The surface this antibody Fv covers on its target, an EexN family lipoprotein, consists of two helical stretches and the acidic loop between them. One helix presents a lysine, and the other a histidine beside a hydrophobic patch.

Target sequence: MKKILILITAMFLFGCNEKIYTVEDFKNNKELLDEYRKKCKNGEIDGDSLNCQNSHKAMIGLSRPTNTGKWTD

Starting design: VH: EVQLVQSGAEVKKPGESLKISCKGSGYTFTSYKMGWVRQMPGKGLEWMGIIKPSKGVTRYSPSFQGQVTISADKSISTAYLQWSSLKASDTAMYYCARYLGPLNIIAFWGQGTLVTVSS VL: DIVMTQSPDSLAVSLGERATINCKSSQSLYNSEFQQSGLAWYQQKPGQPPKLLIYWVNIRDSGVPDRFSGSGSGTDFTLTISSLQAEDVAVYYCQQYYKYPLTFGQGTKVEIK

Predicted starting complex, target first:
Amino acid sequence: MKKILILITAMFLFGCNEKIYTVEDFKNNKELLDEYRKKCKNGEIDGDSLNCQNSHKAMIGLSRPTNTGKWTD
Amino acid sequence: EVQLVQSGAEVKKPGESLKISCKGSGYTFTSYKMGWVRQMPGKGLEWMGIIKPSKGVTRYSPSFQGQVTISADKSISTAYLQWSSLKASDTAMYYCARYLGPLNIIAFWGQGTLVTVSS
Amino acid sequence: DIVMTQSPDSLAVSLGERATINCKSSQSLYNSEFQQSGLAWYQQKPGQPPKLLIYWVNIRDSGVPDRFSGSGSGTDFTLTISSLQAEDVAVYYCQQYYKYPLTFGQGTKVEIK
């Protein structure tokens, strides 16, 4: 069990250019979302990057009521 | 600290050419789109166009297509707006605008460049 | 081109009272990839460049006071200032970023009554 967790952690460290966070990663971690909201605005990372896109999708999702059927177009 | 610093005010005559500049600093210039917005005296905001400095790809509002040229020099982190032949109706404030990220949300605005074209 | 129409053109509101600005688009601004409408609000104080207030309809930019809120969907959008302050005297613009060319509303001037 510990060895499997270590392997999974190592694979995250060797992702593409940097660790890619999912929309769910951002939704579940306010500090991470706040960090990337700042980085994406201030130009610390590529504004068109997947992390910046996913942070926007997370911000939108968190801004909604849980009952999405009332708000959708 | 993101800063967009535009070139100074211009007073020109009809028919003259002009190139105004916007220098971006405090961020990776090629990572963000840069746009231009016109505001005629006492009027609202008009989107003119956008450039992706990494490849120099541009897109213009139909109202400005063929009327201006948007370009960038990524070696000096500078975007440009250029006229080959100014008209009196080009008298306006011109803002450069740095976009936030995945879509065209304007996060930062330059201080503006006043262009006055009069005979 | 997507036409953005604001109402009213000007608005006079007493200090501490609510200001409501409407913005209507000629077509839906809904972006299915982001699952939200591509709509932003800008504030322009006299003699200053515009400043981003709200994007994605209801997300305040950092540093924007809580009294500013946005709502709406599809084609109908609202900016609300819950308790008008003296420093809120400005022209407010909606802008769609759903489709090129990007377009602004004509602006709504907010004054103190």

Binder residues carry H: (heavy chain) or L: (light chain), target residues have no prefix, and numbering is sequential along each chain. Nothing here is measured: all structures and effects on binding are computed.

At the start, the heavy chain meets the loop around G43 and G47, the light chain covers M59 and I60, and both reach K41 and H56. Each trial alters the parent, the best design so far.

## Trial 1: H:31 and L:55

Problem: What follows from S to Y at position H:31 in CDR-H1, together with Y to F at framework position L:55?

Solution: Predicted affinity increases, and both changes enter the parent. H:S31 only grazes the loop, whereas H:Y31 rests against I45 and D46. L:F55 keeps H56 and adds M59, while H:K52 gains a salt bridge to D48. Both rings plausibly improve packing, but their contributions cannot be separated.

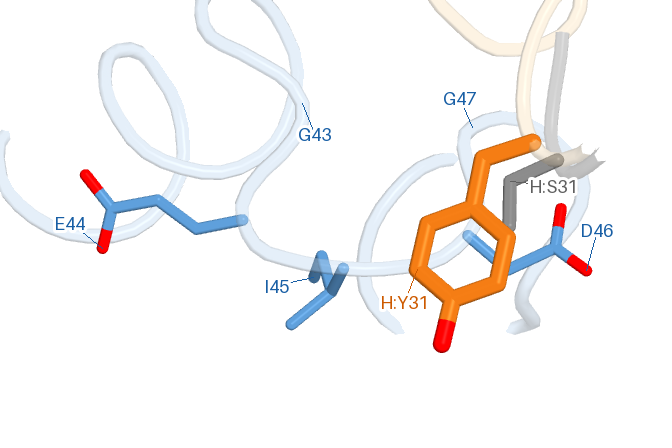
S to Y at position H:31 near I45 and D46, with the old side chain gray, the new one orange and target residues blue. Dashes in these pictures mark polar contacts in a single prediction; the discussion ignores those that don't recur across predictions.

## Trial 2: H:98

Problem: Does R to K at position H:98, in CDR-H3, matter?

Solution: Predicted affinity is about the same, so the parent stays. Either positive side chain hydrogen bonds to the K41 backbone. New contacts elsewhere, with C40, K41 and G43, bring no evident benefit.

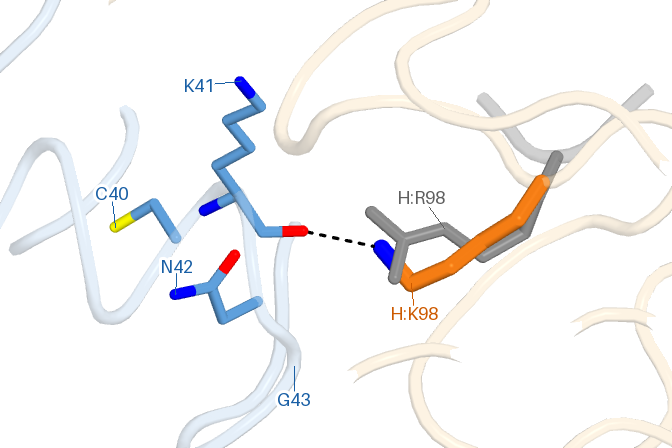
R to K at position H:98, beside K41 and N42.

## Trial 3: H:102

Problem: How does CDR-H3 respond to P to G at position H:102?

Solution: Predicted affinity holds roughly level, and the parent is kept. Proline's packing against Q53 and H56 gives way to a backbone hydrogen bond with D48, perhaps an even trade.

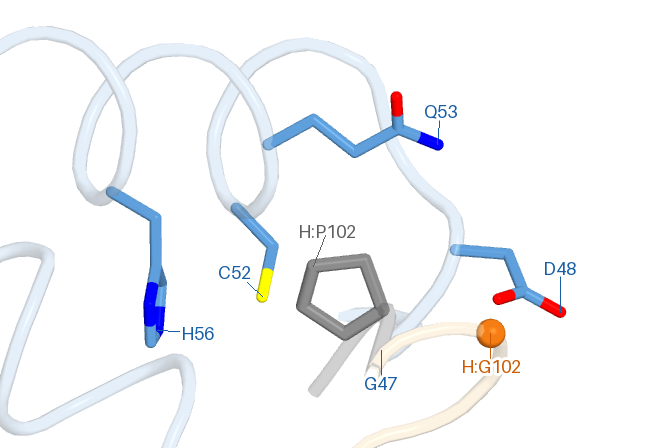
P to G at position H:102, with D48, Q53 and H56.

## Trial 4: H:102 and L:34

Problem: What about P to K at position H:102, plus F to V at position L:34 in CDR-L1?

Solution: Predicted affinity decreases, and neither change is kept. H:K102 contacts D48 instead of Q53 and H56. L:V34 retains K57 and I60 and gains a backbone hydrogen bond to R64, but loses H56. The salt bridges from H:K52 to D48 and L:E33 to K57 also vanish. Either change could be responsible.

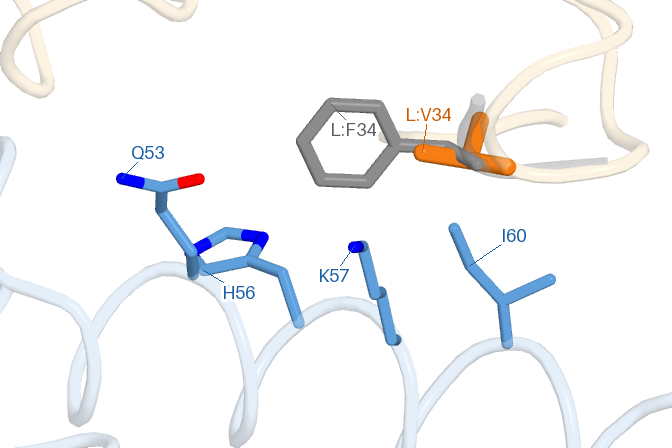
F to V at position L:34, with H56, K57 and I60.

## Trial 5: L:34

Problem: What does F to Q at position L:34 do alone?

Solution: Predicted affinity is far lower, so L:F34 stays. Like valine, glutamine touches K57, I60 and R64 but misses H56. The L:E33 salt bridge and the hydrogen bond from L:W56 to H56 disappear, although L:I59 gains contact with S63. This helix face seems to suit a broad nonpolar ring.

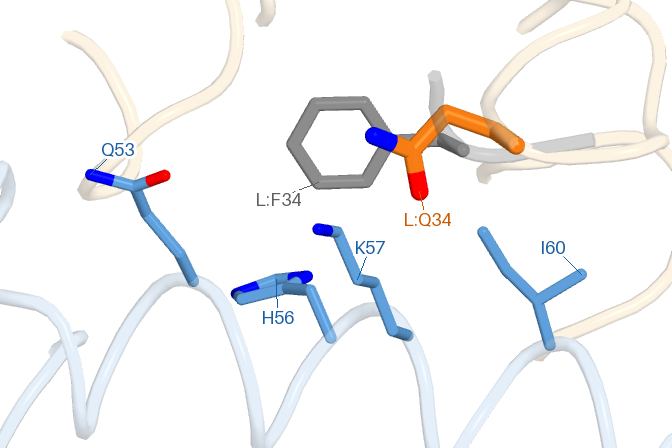
F to Q at position L:34, with H56, K57 and I60.

## Trial 6: H:32

Problem: Y to F at position H:32 removes a hydroxyl from CDR-H1. What is the effect?

Solution: Predicted affinity hardly moves, and the parent stands. Phenylalanine still lies against G43 and G47, but gives up packing with C40 and hydrogen bonds to the backbone of C40, G43 and I45. Those bonds may add little because water can form similar ones.

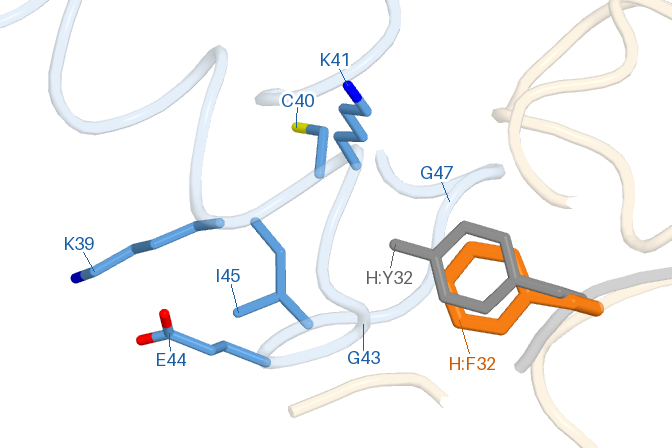
Y to F at position H:32, among C40, G43, I45 and G47.

## Trial 7: L:35

Problem: Q to E at position L:35 puts a negative charge in CDR-L1. How does it fare?

Solution: Predicted affinity is essentially unchanged, and the change is set aside. Both residues hydrogen bond to R64 through their own backbone, and glutamate adds no salt bridge. H:A107 gains contact with K41, to no apparent effect.

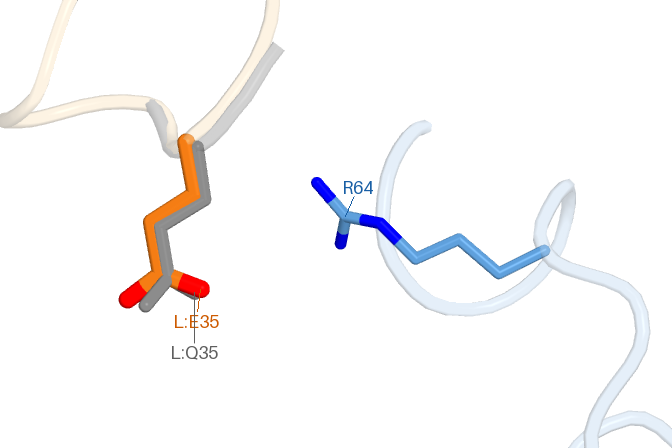
Q to E at position L:35, beside R64.

## Trial 8: H:101

Problem: What happens with G to P at position H:101, in CDR-H3?

Solution: Predicted affinity is lower, so glycine remains. H:G101 just brushes G47 and D48. Proline settles against G47, but H:Y27 loses contact with G43. Proline's restricted backbone may fit this part of the loop poorly.

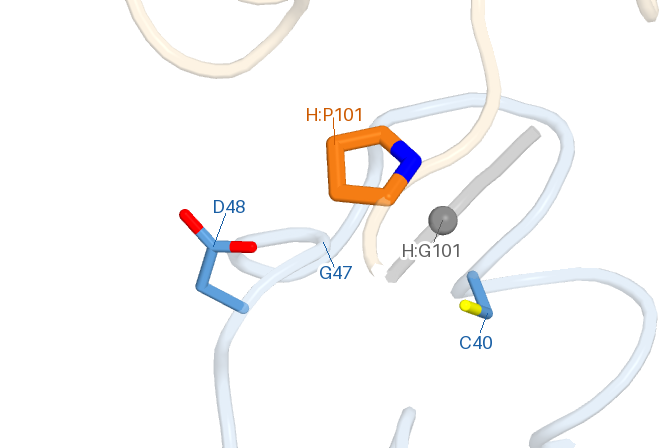
G to P at position H:101, near C40, G47 and D48.

## Trial 9: H:31

Problem: Does a larger ring, Y to W at position H:31, make a difference?

Solution: Predicted affinity stays much the same, and the parent keeps tyrosine. Both rings cover I45 and D46, so the extra area apparently finds little more to do.

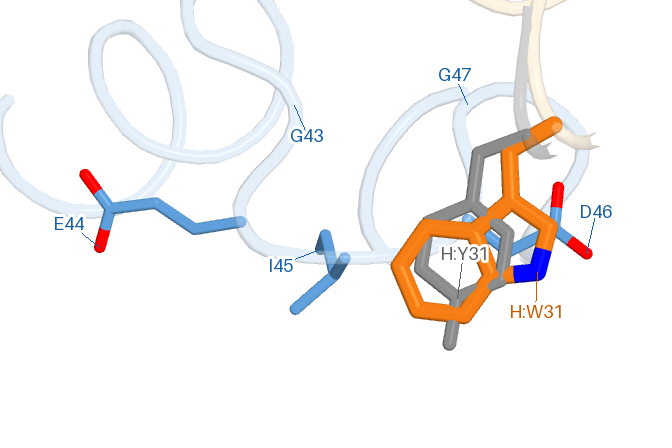
Y to W at position H:31, beside I45 and D46.

## Trial 10: H:103

Problem: What comes of L to M at position H:103, in CDR-H3?

Solution: Predicted affinity is higher, and H:M103 joins the parent. Leucine leans on H56, whereas the more flexible methionine has no lasting contact with the target. The contacts do not explain this gain.

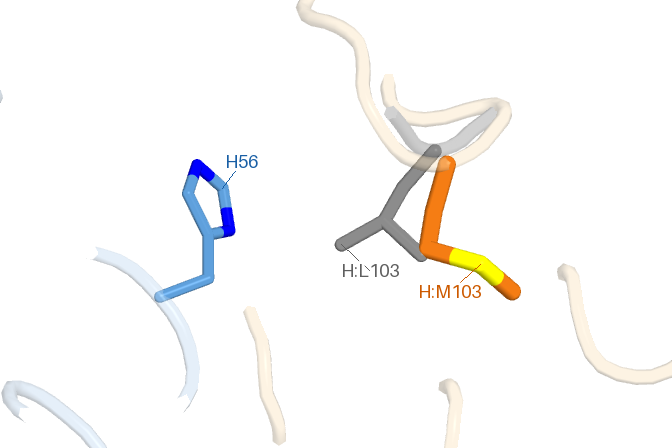
L to M at position H:103, shown with H56.

## Trial 11: L:55 and L:56

Problem: How does F to L at position L:55 combine with W to F at position L:56 in CDR-L2?

Solution: Predicted affinity decreases sharply, and the pair is dropped. L:L55 no longer holds H56 or M59. L:F56 keeps I60 but lacks tryptophan's ring NH for bonding to H56. H:Y32 also loses a hydrogen bond to the K39 backbone. A looser fit around H56 is a likely cause, though neither change is isolated.

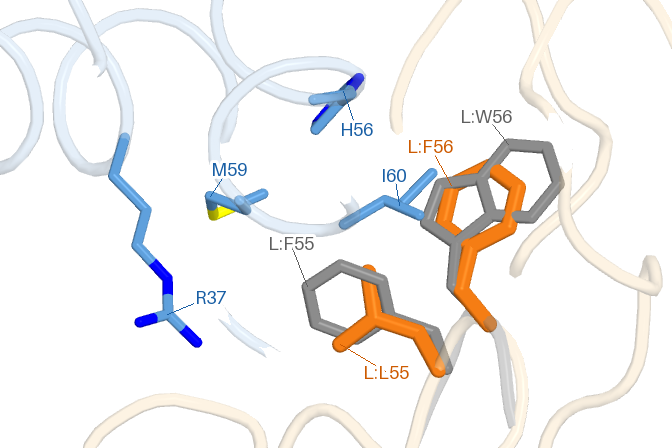
F to L at position L:55 and W to F at position L:56, with H56, M59 and I60.

## Trial 12: H:100 and L:61

Problem: What results from L to R at position H:100 in CDR-H3, with D to T at position L:61 in CDR-L2?

Solution: Predicted affinity is much lower, leaving the parent in place. There, H:L100 touches K41 and H56, and L:D61 forms a salt bridge with K41. The variant cannot be placed reliably, so its contacts are unknown. Adding a positive charge while removing a negative one near K41 could be unfavorable.

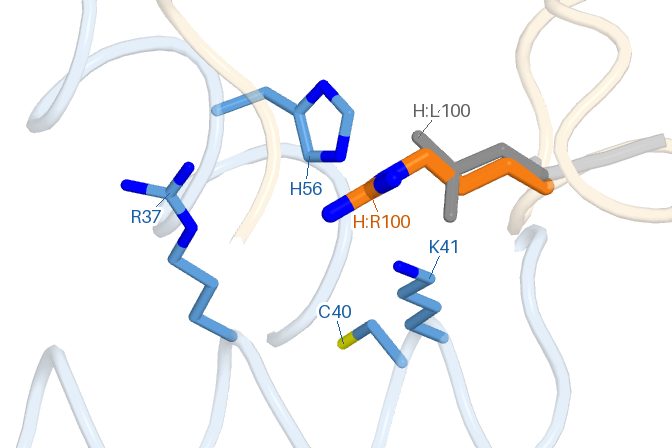
L to R at position H:100 near K41 and H56, with the variant laid onto the parent's pose.

## Trial 13: L:55

Problem: How does F to H at position L:55 compare with the parent?

Solution: Predicted affinity decreases, so phenylalanine is retained. Histidine only skims H56 and M59, where L:F55 packs. Its ring is probably too small or too polar for this patch.

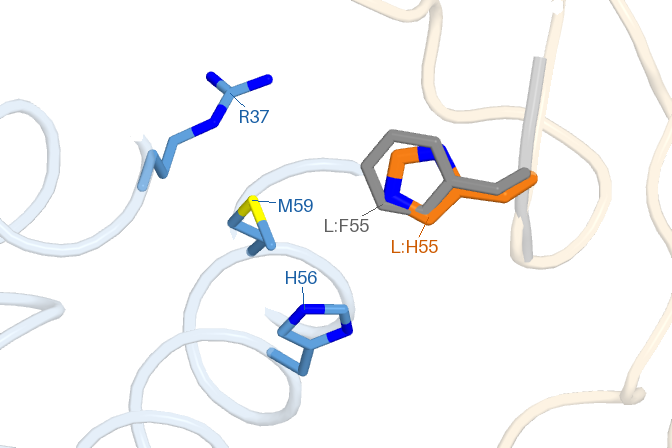
F to H at position L:55, with R37, H56 and M59.

## Trial 14: L:55 and L:60

Problem: What if F to T at position L:55 accompanies R to F at position L:60 in CDR-L2?

Solution: A large decrease in predicted affinity rules out the pair. Neither new residue keeps steady contact, which removes the packing with H56 and M59 and the bond from the L:60 backbone to R37. H:Y32 also loses its bond to K39 and its packing with C40. This fits a need for a sizeable ring at L:55, but L:F60 may share the blame.

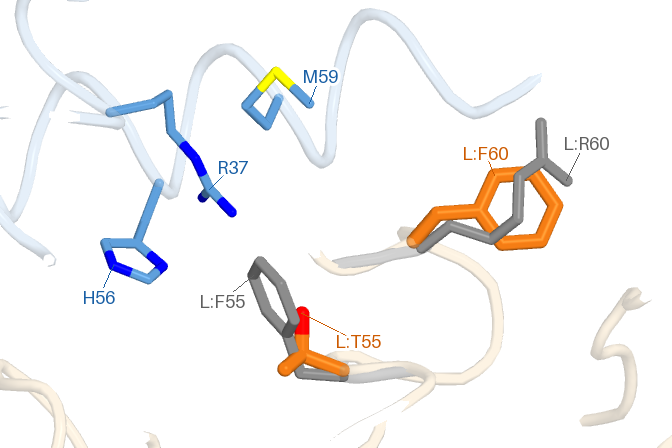
F to T at position L:55 and R to F at position L:60, with R37, H56 and M59.

## Trial 15: H:32

Problem: What does Y to P at position H:32 do?

Solution: Predicted affinity increases, and the change is kept. Tyrosine's hydrogen bonds and packing between K39 and G47 disappear, and proline makes no persistent contact. H:L100 also loses H56. However, H:T28 gains a backbone-to-backbone hydrogen bond with G43, H:K52 a salt bridge with D46, and H:R98 a bond to the N42 backbone. Since phenylalanine is neutral here, proline may help by reshaping CDR-H1 so that other residues engage.

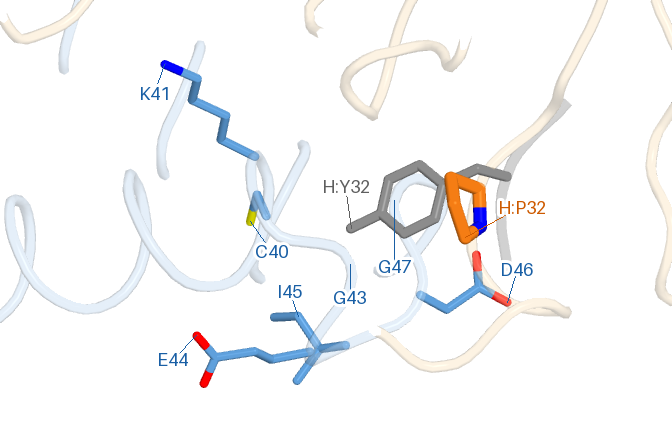
Y to P at position H:32, with C40, G43, D46 and G47.

## The resulting design

The best design comes from trial 15 and carries H:Y31, H:P32, H:M103 and L:F55. Its predicted affinity is far higher than the starting design's, and its interface is modelled with confidence.

Final design: VH: EVQLVQSGAEVKKPGESLKISCKGSGYTFTYPKMGWVRQMPGKGLEWMGIIKPSKGVTRYSPSFQGQVTISADKSISTAYLQWSSLKASDTAMYYCARYLGPMNIIAFWGQGTLVTVSS VL: DIVMTQSPDSLAVSLGERATINCKSSQSLYNSEFQQSGLAWYQQKPGQPPKLLIFWVNIRDSGVPDRFSGSGSGTDFTLTISSLQAEDVAVYYCQQYYKYPLTFGQGTKVEIK

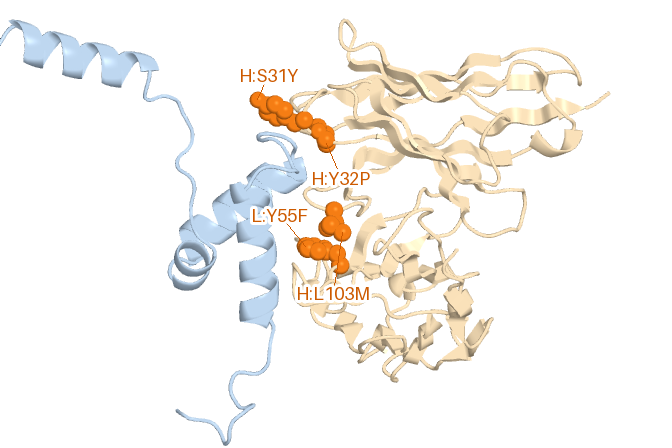
The whole final complex, with the target pale blue, the binder pale orange and side chains that differ from the start as orange spheres.

## What this target wants

Along the helix bearing H56, M59 and I60, the predictions favor large aromatic side chains: L:F34, L:F55 and L:W56, which also hydrogen bonds to H56. Avoid smaller or more polar replacements, for which the evidence is clearest at L:34 and L:55.

Around K41, they favor keeping nonpolar H:L100 and acidic L:D61, tested only as a pair, and accept arginine or lysine at H:98. A more positive charge beside K41 looks risky.

At the acidic loop, the favored arrangement has an aromatic ring at H:31 and positive H:K52 facing D46 and D48. Proline is preferred at H:32, dispensable at H:102 and best avoided at H:101. Like H:P32, H:M103 is favored without steady target contact, so judge a change by its effect on the whole complex.